# Editing a minibinder against a Coleophoma velvet domain

The binder covered a patch of β-strands and flanking loops on a velvet domain-containing protein from Coleophoma. This surface offered a tryptophan, methionines and valines, bordered by polar and charged residues.

Target sequence: MLGLAVQPPVRARPGMALYPPPVATLSSNVDMFDELSRIWVVATLVQHNGDVVADRVTGSLSDSAHPMPRALSTHREQAYFCFPNLVIRCPGTYRLRITMMRMDNASHTASPVRVEEQVETVTITVADVECRQPKMTSAERSYLRALRSDGLNIPSPS

The 63-residue minibinder met it with two helices joined by a loop.

Starting sequence: MRRRKIRAFLRELDEMYESAYEQLKKEFSKSRNSEEQIGLIMKEFYKFLEGRFDRFLIRLRYR

Structure prediction before any mutation:
Amino acid sequence: MLGLAVQPPVRARPGMALYPPPVATLSSNVDMFDELSRIWVVATLVQHNGDVVADRVTGSLSDSAHPMPRALSTHREQAYFCFPNLVIRCPGTYRLRITMMRMDNASHTASPVRVEEQVETVTITVADVECRQPKMTSAERSYLRALRSDGLNIPSPS
Amino acid sequence: MRRRKIRAFLRELDEMYESAYEQLKKEFSKSRNSEEQIGLIMKEFYKFLEGRFDRFLIRLRYR
């Protein structure tokens, strides 16, 4: 099951990288270790009405499955996906839509890459106002701390 | 034998690439100026497929 462990900020400035970066997770009661190599995830910027606005965002918009580090490993969360350095160019009200795709090459189907699950982040209000510090929950801060300790290079806010 | 397995696996990767491209086109179907972003994402997907090919070649060496 696709979920979000770290939400993007609810407020951001045009042209400034989103902090924290969103972090998605893949949870399952069944061991998925052998399946992680078949997972690819893409983030798209959508307006409140659901329309995709591709030319308004830059940054790392796709990721493969990273095995969950032991410090964060529960019986459910088995992989994470990180979307760093996202910049939204224009003021507006948005969400990020995270699309999980599975690669299935077991049959000769017409579409070996299939959308399996999608989730959307909290609403991001982008306005040209000064934003000094994003608000993260203590759980989100602990999550990023653990990922950084495992070697994930997540930029800090300036 | 090994050449035939490599060729078959490359065909699978090509099909995955085209399938991923078609899925992205659906995701961006009404978005203006989406081609540049699709291209950037597909470049990353290609690198991901290169990793799968490298692991496949390693598995072939065990035989």

Every structure and effect on binding described here came from computational prediction, and none was measured. Each mutant was made from the best design so far, called the parent sequence.

## F28Y

The prediction for F28Y was that binding went up. On the binder's first helix, tyrosine rested against target Thr44, Val52 and Ala54, as phenylalanine had. Neighbouring binder Glu27 gained a hydrogen bond to Thr44, so the added hydroxyl may have helped indirectly at this partly polar edge. The edit was carried forward.

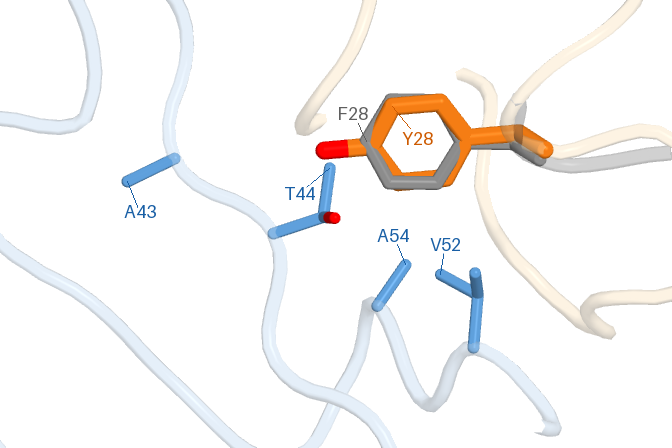
F28Y is shown with the old side chain in gray, the new one in orange, and target Thr44, Val52 and Ala54 in blue. Throughout, dashed lines are the polar contacts of just the one model drawn; the description keeps to bonds found in a majority of the models.

## M16Y+R52M

Under M16Y+R52M, interaction with the target was predicted to be favoured. In the first helix, Tyr16 kept methionine's contacts with target Met103 and Val113, reached Asn105 and Pro112, and hydrogen-bonded to Arg38 and the Asn105 backbone. In the second helix, Met52 lost arginine's hydrogen bond to the target Ser37 backbone.

Tyrosine's ring and hydroxyl plausibly suited this mixed surface, while removing a positive charge may have eased repulsion from target Arg38. Both edits were kept, their contributions unresolved.

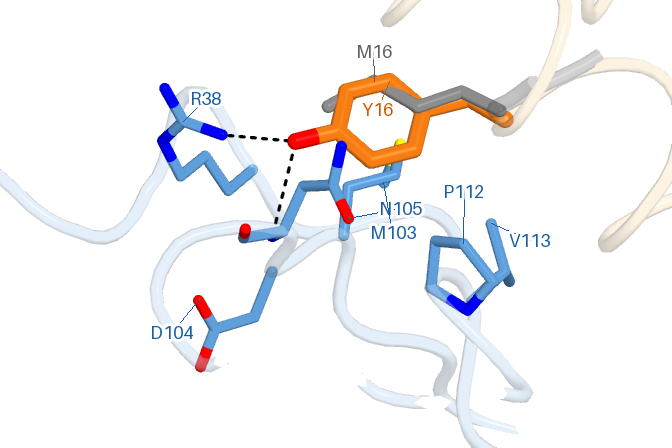
M16Y is shown with target Arg38, Met103, Asn105, Pro112 and Val113.

## Q37K

In the model, Q37K neither helped nor hurt binding, and the parent sequence stood. Lysine, in the second helix, preserved glutamine's packing against target Ala54 and Leu61 and its hydrogen bond to the Val57 backbone. The bond to the Ala54 backbone disappeared at little apparent cost.

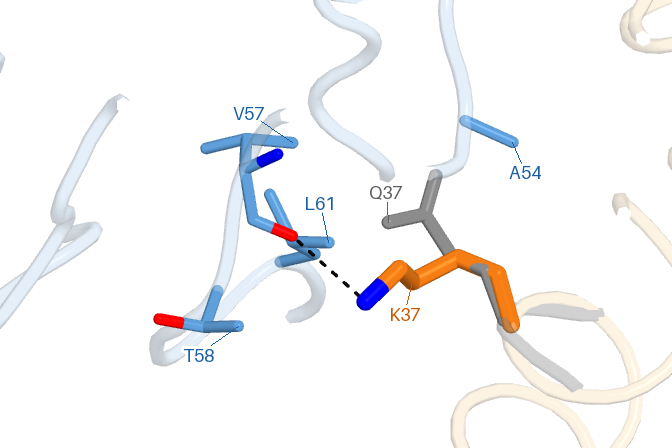
Q37K is shown with target Ala54, Val57 and Leu61.

## E12L+E44R

The binder bearing E12L+E44R was predicted to engage the target far less tightly than the parent sequence, and was dropped. Leu12 lost glutamate's contact with target Asn105. Whereas Glu44 had only grazed target Ser62, Arg44 reached Leu61 and hydrogen-bonded to the Ala54 and Val57 backbones. The binder shifted and its Tyr16 left target Asn105, suggesting that the new contacts came with a poorer overall fit.

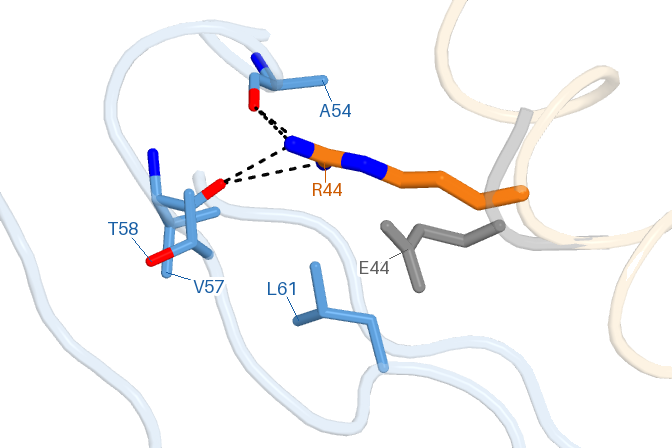
E44R is shown near target Ala54, Val57 and Leu61, with the old binder laid onto the new pose.

## F45I+F48A

For F45I+F48A, computed binding was sharply down, and the pair was discarded. Both second-helix phenylalanines had lain against target Trp40 and Met103, with Phe48 also touching target Ser64. The mutant could not be placed reliably, so its contacts were unknown. Smaller side chains probably covered this hydrophobic patch poorly.

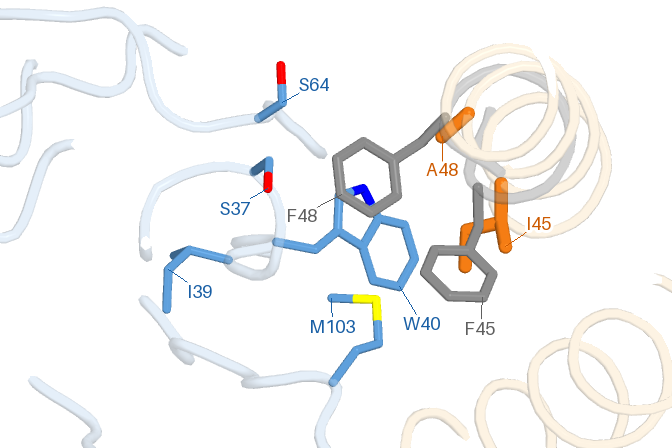
F45I+F48A is laid onto the earlier pose, beside target Trp40, Ser64 and Met103.

## S19D+N33D

With S19D+N33D, the modelled interaction was essentially unaffected, so neither edit was kept. Asp19, in the first helix, retained serine's contacts with target Pro112 and Val113 and added a hydrogen bond to Ser111. In the binder's loop, Asp33 brought a negative charge near target Asp55, possibly cancelling any gain.

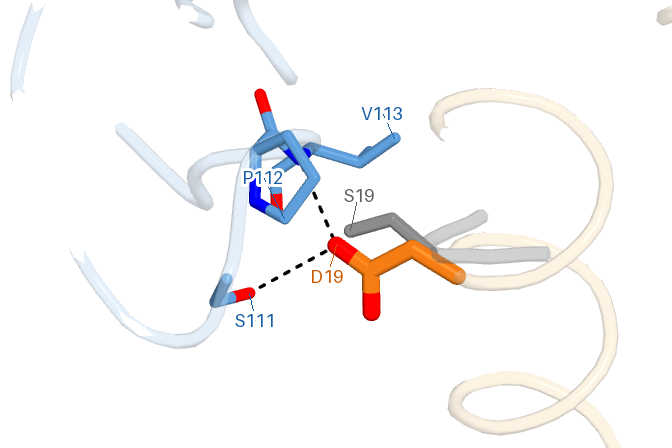
S19D is shown with target Ser111, Pro112 and Val113.

## Y28W+M52L

Y28W+M52L hurt predicted binding and was set aside. Trp28 added target Val42 to tyrosine's contacts, and Leu52 settled against target Ser37 and Met103, which methionine had only brushed. However, binder Glu27 lost its hydrogen bond to target Thr44 and its salt bridge to Arg97. The bulkier ring may have disturbed its neighbour.

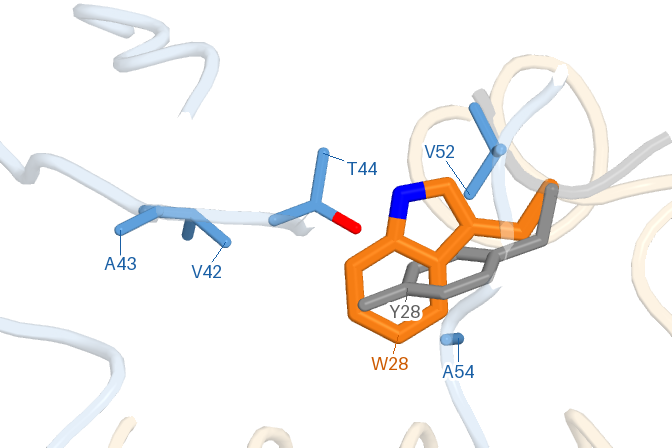
Y28W is shown with target Val42, Thr44, Val52 and Ala54.

## A20G

The A20G binder was expected to hold the target about as tightly as the parent sequence, which stayed in place. Removing this first-helix methyl group nearly erased its contact with target Val113, suggesting that the contact contributed little.

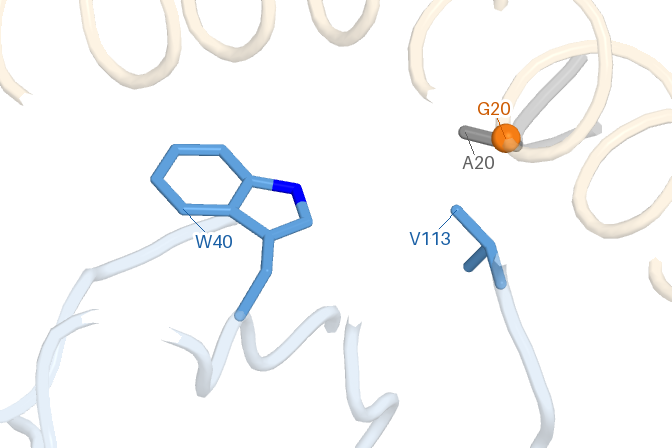
A20G is shown with target Trp40 and Val113.

## E27A+F45H

The call for E27A+F45H was a large fall in predicted binding, and neither edit survived. Ala27 lost glutamate's hydrogen bonds to target Thr44 and Gln118 and its salt bridge to Arg97. The more polar His45 still met target Trp40 but no longer reached Met103. Either the lost polar bonds or the reduced hydrophobic cover could have been responsible.

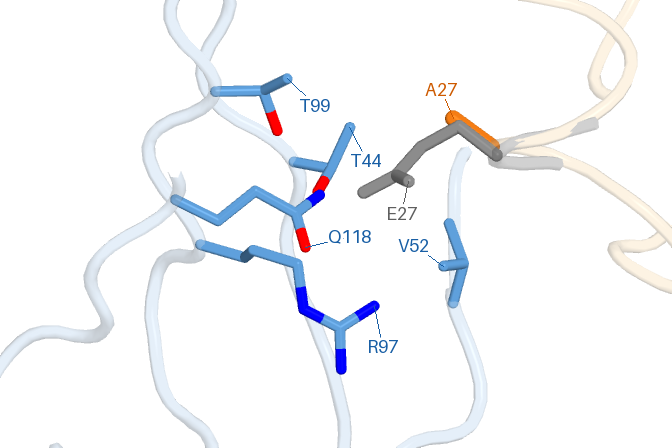
E27A is shown with target Thr44, Arg97 and Gln118.

## A20K+F48M

Under A20K+F48M, interaction was predicted to be strongly disfavoured, and the mutant was dropped. No dependable binding arrangement emerged. A long, charged lysine may have fitted badly where alanine had met target Val113, and methionine may have replaced the ring against target Trp40 and Met103 poorly.

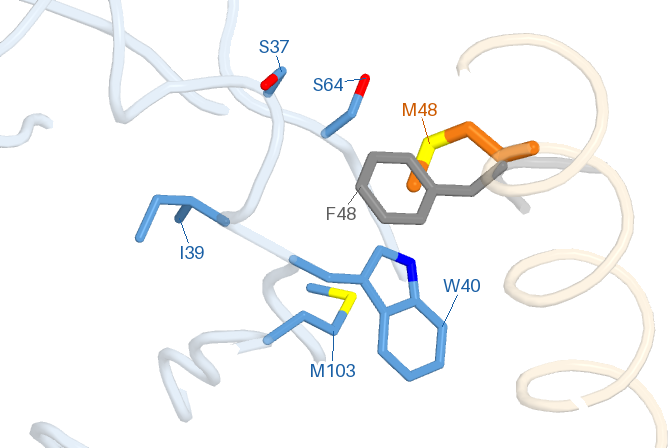
F48M is laid onto the earlier pose, beside target Trp40, Ser64 and Met103.

## S19A+S31V

S19A+S31V made little difference to computed binding and was not retained. Binder Ser19 had hydrogen-bonded to the backbone of target Val113, and binder Ser31, in the loop, to those of target Val52 and Ala54. Their nonpolar replacements simply packed there. A new hydrogen bond from binder Glu44 to target Ser62 may have partly compensated.

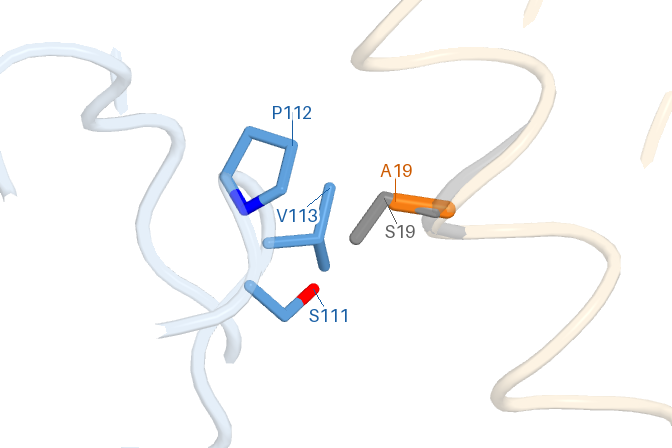
S19A is shown with target Ser111, Pro112 and Val113.

## E27I+N33G

The binder bearing E27I+N33G roughly matched the parent sequence in predicted affinity and did not replace it. Ile27 exchanged glutamate's polar bonds for packing against target Thr99, while position 33 stayed at the fringe of the interface. Glu27 thus appeared replaceable, casting suspicion on F45H in the earlier pair, although isoleucine might have compensated where alanine could not.

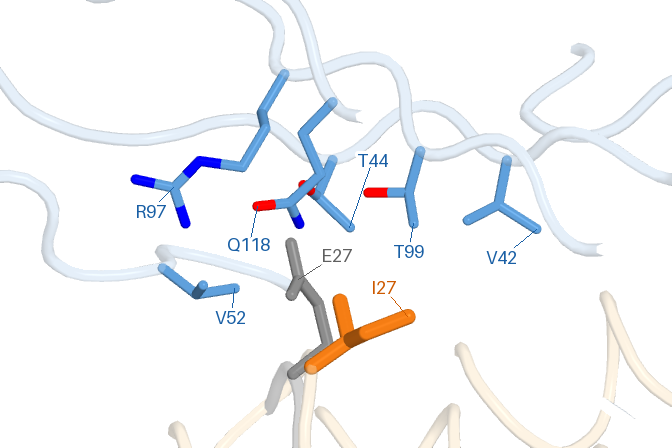
E27I is shown with target Thr44, Arg97, Thr99 and Gln118.

## Q37W+F45T

For Q37W+F45T, predicted binding fell steeply, and the pair was rejected. The binder shifted, with Trp37 lying against target Thr44 and Val52 and lacking glutamine's backbone hydrogen bonds. Thr45 touched target Trp40 but, like histidine, lost Met103. Both added bulk at 37 and lost bulk at 45 were plausible causes.

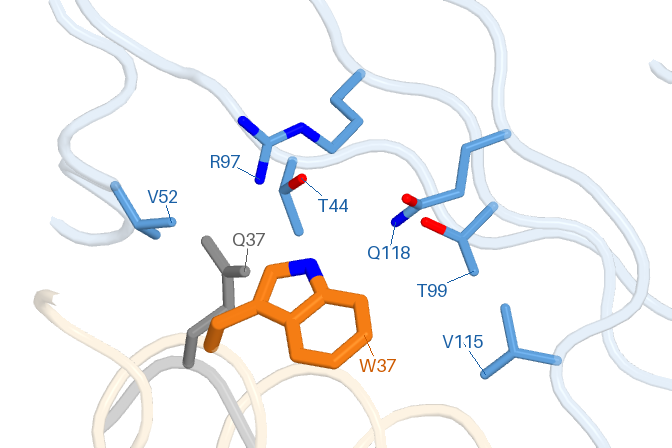
Q37W is shown near target Thr44 and Val52, with the old binder laid onto the new pose.

## A20T+F45L

With A20T+F45L, the modelled interaction was disfavoured, so the parent sequence remained. Thr20 touched target Trp40 instead of Val113, and nearby binder Ser19 and Gln23 lost hydrogen bonds. Leu45 kept phenylalanine's partners, target Trp40 and Met103. Branched threonine may have unsettled the first helix, or leucine may have fitted less well than a flat ring.

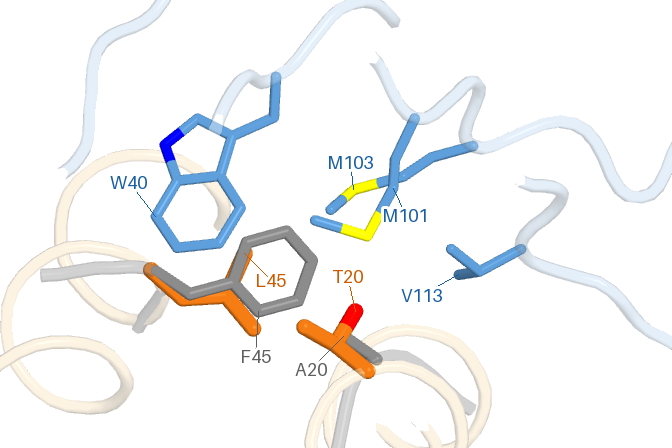
A20T+F45L is shown with target Trp40, Met101, Met103 and Val113.

## A20G+Y28F

A20G+Y28F neither helped nor hurt predicted binding and was not adopted. Gly20 only skimmed target Val113. Phe28 kept tyrosine's packing partners, while binder Glu27 lost its bonds to target Thr44 and Arg97. The contacts did not explain why reversing F28Y cost so little here.

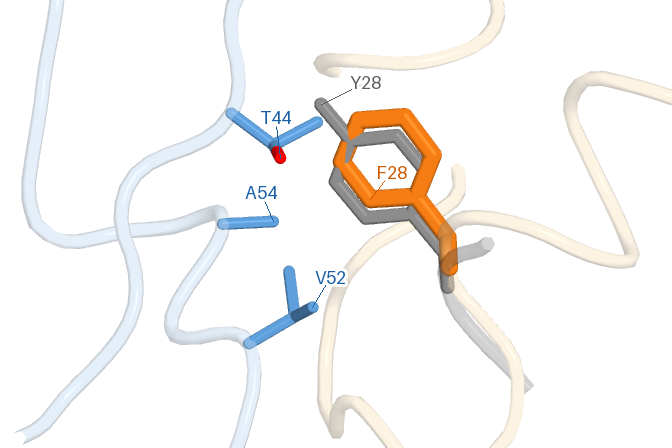
Y28F is shown with target Thr44, Val52 and Ala54.

## R32K

The R32K binder was predicted to engage about as tightly as the parent sequence, which was retained. This loop arginine had hardly reached target Ala54 and Asp55, and lysine kept the same charge while staying similarly remote.

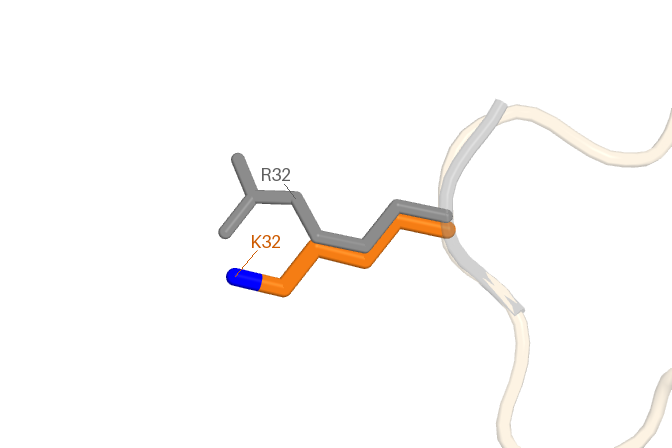
R32K is shown with no target residue close enough to draw.

## Q23E+I41L

The prediction for Q23E+I41L was stronger binding, and both edits were carried forward. In the first helix, Glu23 stayed against target Met101 but lost glutamine's hydrogen bonds to Ser111 and the Val113 backbone. In the second, Leu41 kept target Val42 and Leu61 but left Trp40.

These local losses did not explain the gain. However, binder Tyr16 now reached target Asp104, and binder Phe48 reached target Arg38 and Ile39, so the pair may have let those rings seat better.

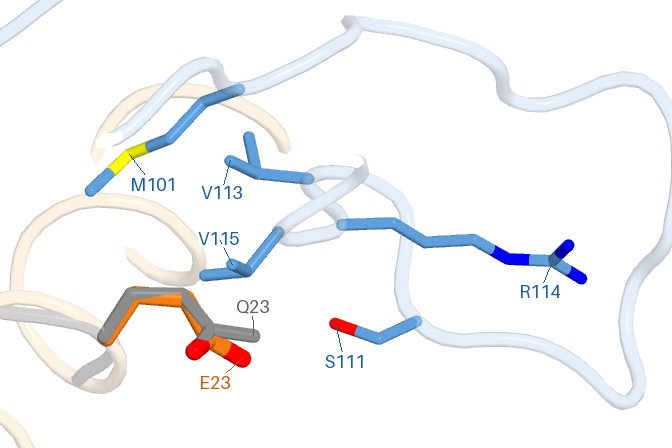
Q23E is shown with target Met101, Ser111 and Val113.

## E15Q

Under E15Q, the computed interaction was practically unchanged, and the edit was left out. First-helix Glu15 had scarcely met target Asn105 and Pro112. Glutamine hydrogen-bonded to Asn105, while binder Tyr16 lost target Asp104. Hydrogen bonds at an interface's edge often add little because water competes for them.

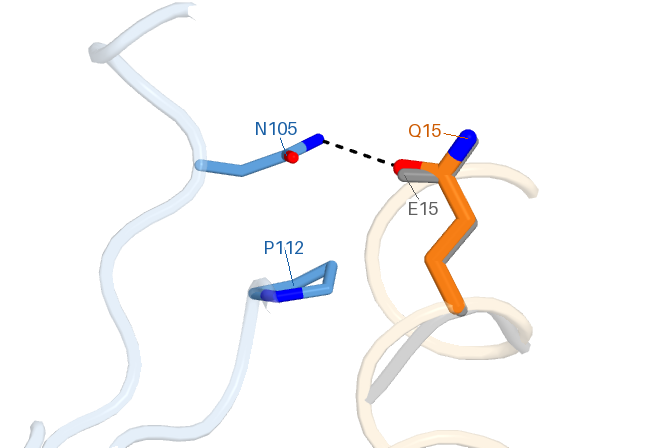
E15Q is shown with target Asn105 and Pro112.

## S31A+M52L

S31A+M52L had no clear effect on modelled binding and was not kept. Ala31 still touched target Val52 without serine's hydrogen bonds, and Leu52 contacted target Ser37 instead of Met103. This tolerance of leucine pointed to Y28W as the likelier liability in Y28W+M52L, although the backgrounds differed.

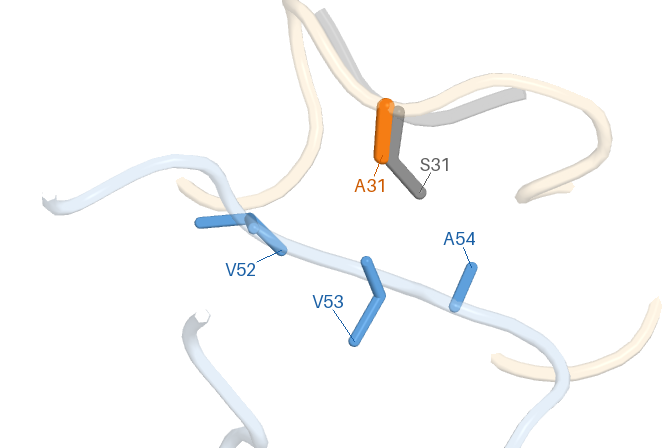
S31A is shown with target Val52, Val53 and Ala54.

## The final design

The best design combined F28Y+M16Y+R52M+Q23E+I41L. Its predicted binding was far better than that of the starting sequence, and its interface was modelled with confidence.

Final sequence: MRRRKIRAFLRELDEYYESAYEELKKEYSKSRNSEEQIGLLMKEFYKFLEGMFDRFLIRLRYR

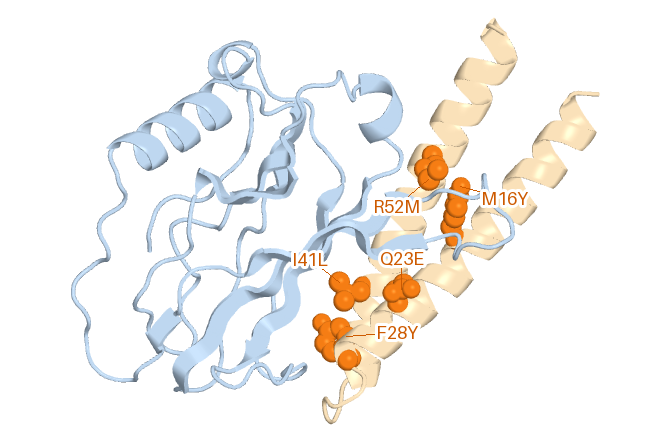
The final complex is shown with the target in pale blue, the binder in pale orange and the changed side chains as orange spheres.

## What this target wants from a binder

The predictions favoured phenylalanines at binder positions 45 and 48, covering target Trp40 and Met103. Every mutant replacing either fared worse, though each carried two edits. They also favoured Tyr16, packing and hydrogen-bonding around target Arg38 and Asn105, and, less consistently, Tyr28 beside target Thr44 and Val52. Binder Met52, Glu23 and Leu41 were supported only as members of paired edits.

Position 20 accepted alanine or glycine, and position 37 accepted glutamine or lysine, both able to reach the target's backbone. Positions 15, 19, 27 and 31 to 33 tolerated some change, even at the expense of hydrogen bonds. The predictions argued most strongly against giving up the central phenylalanines, and more tentatively against larger side chains at 20, tryptophan at 28 or 37, and the combination of Leu12 with Arg44.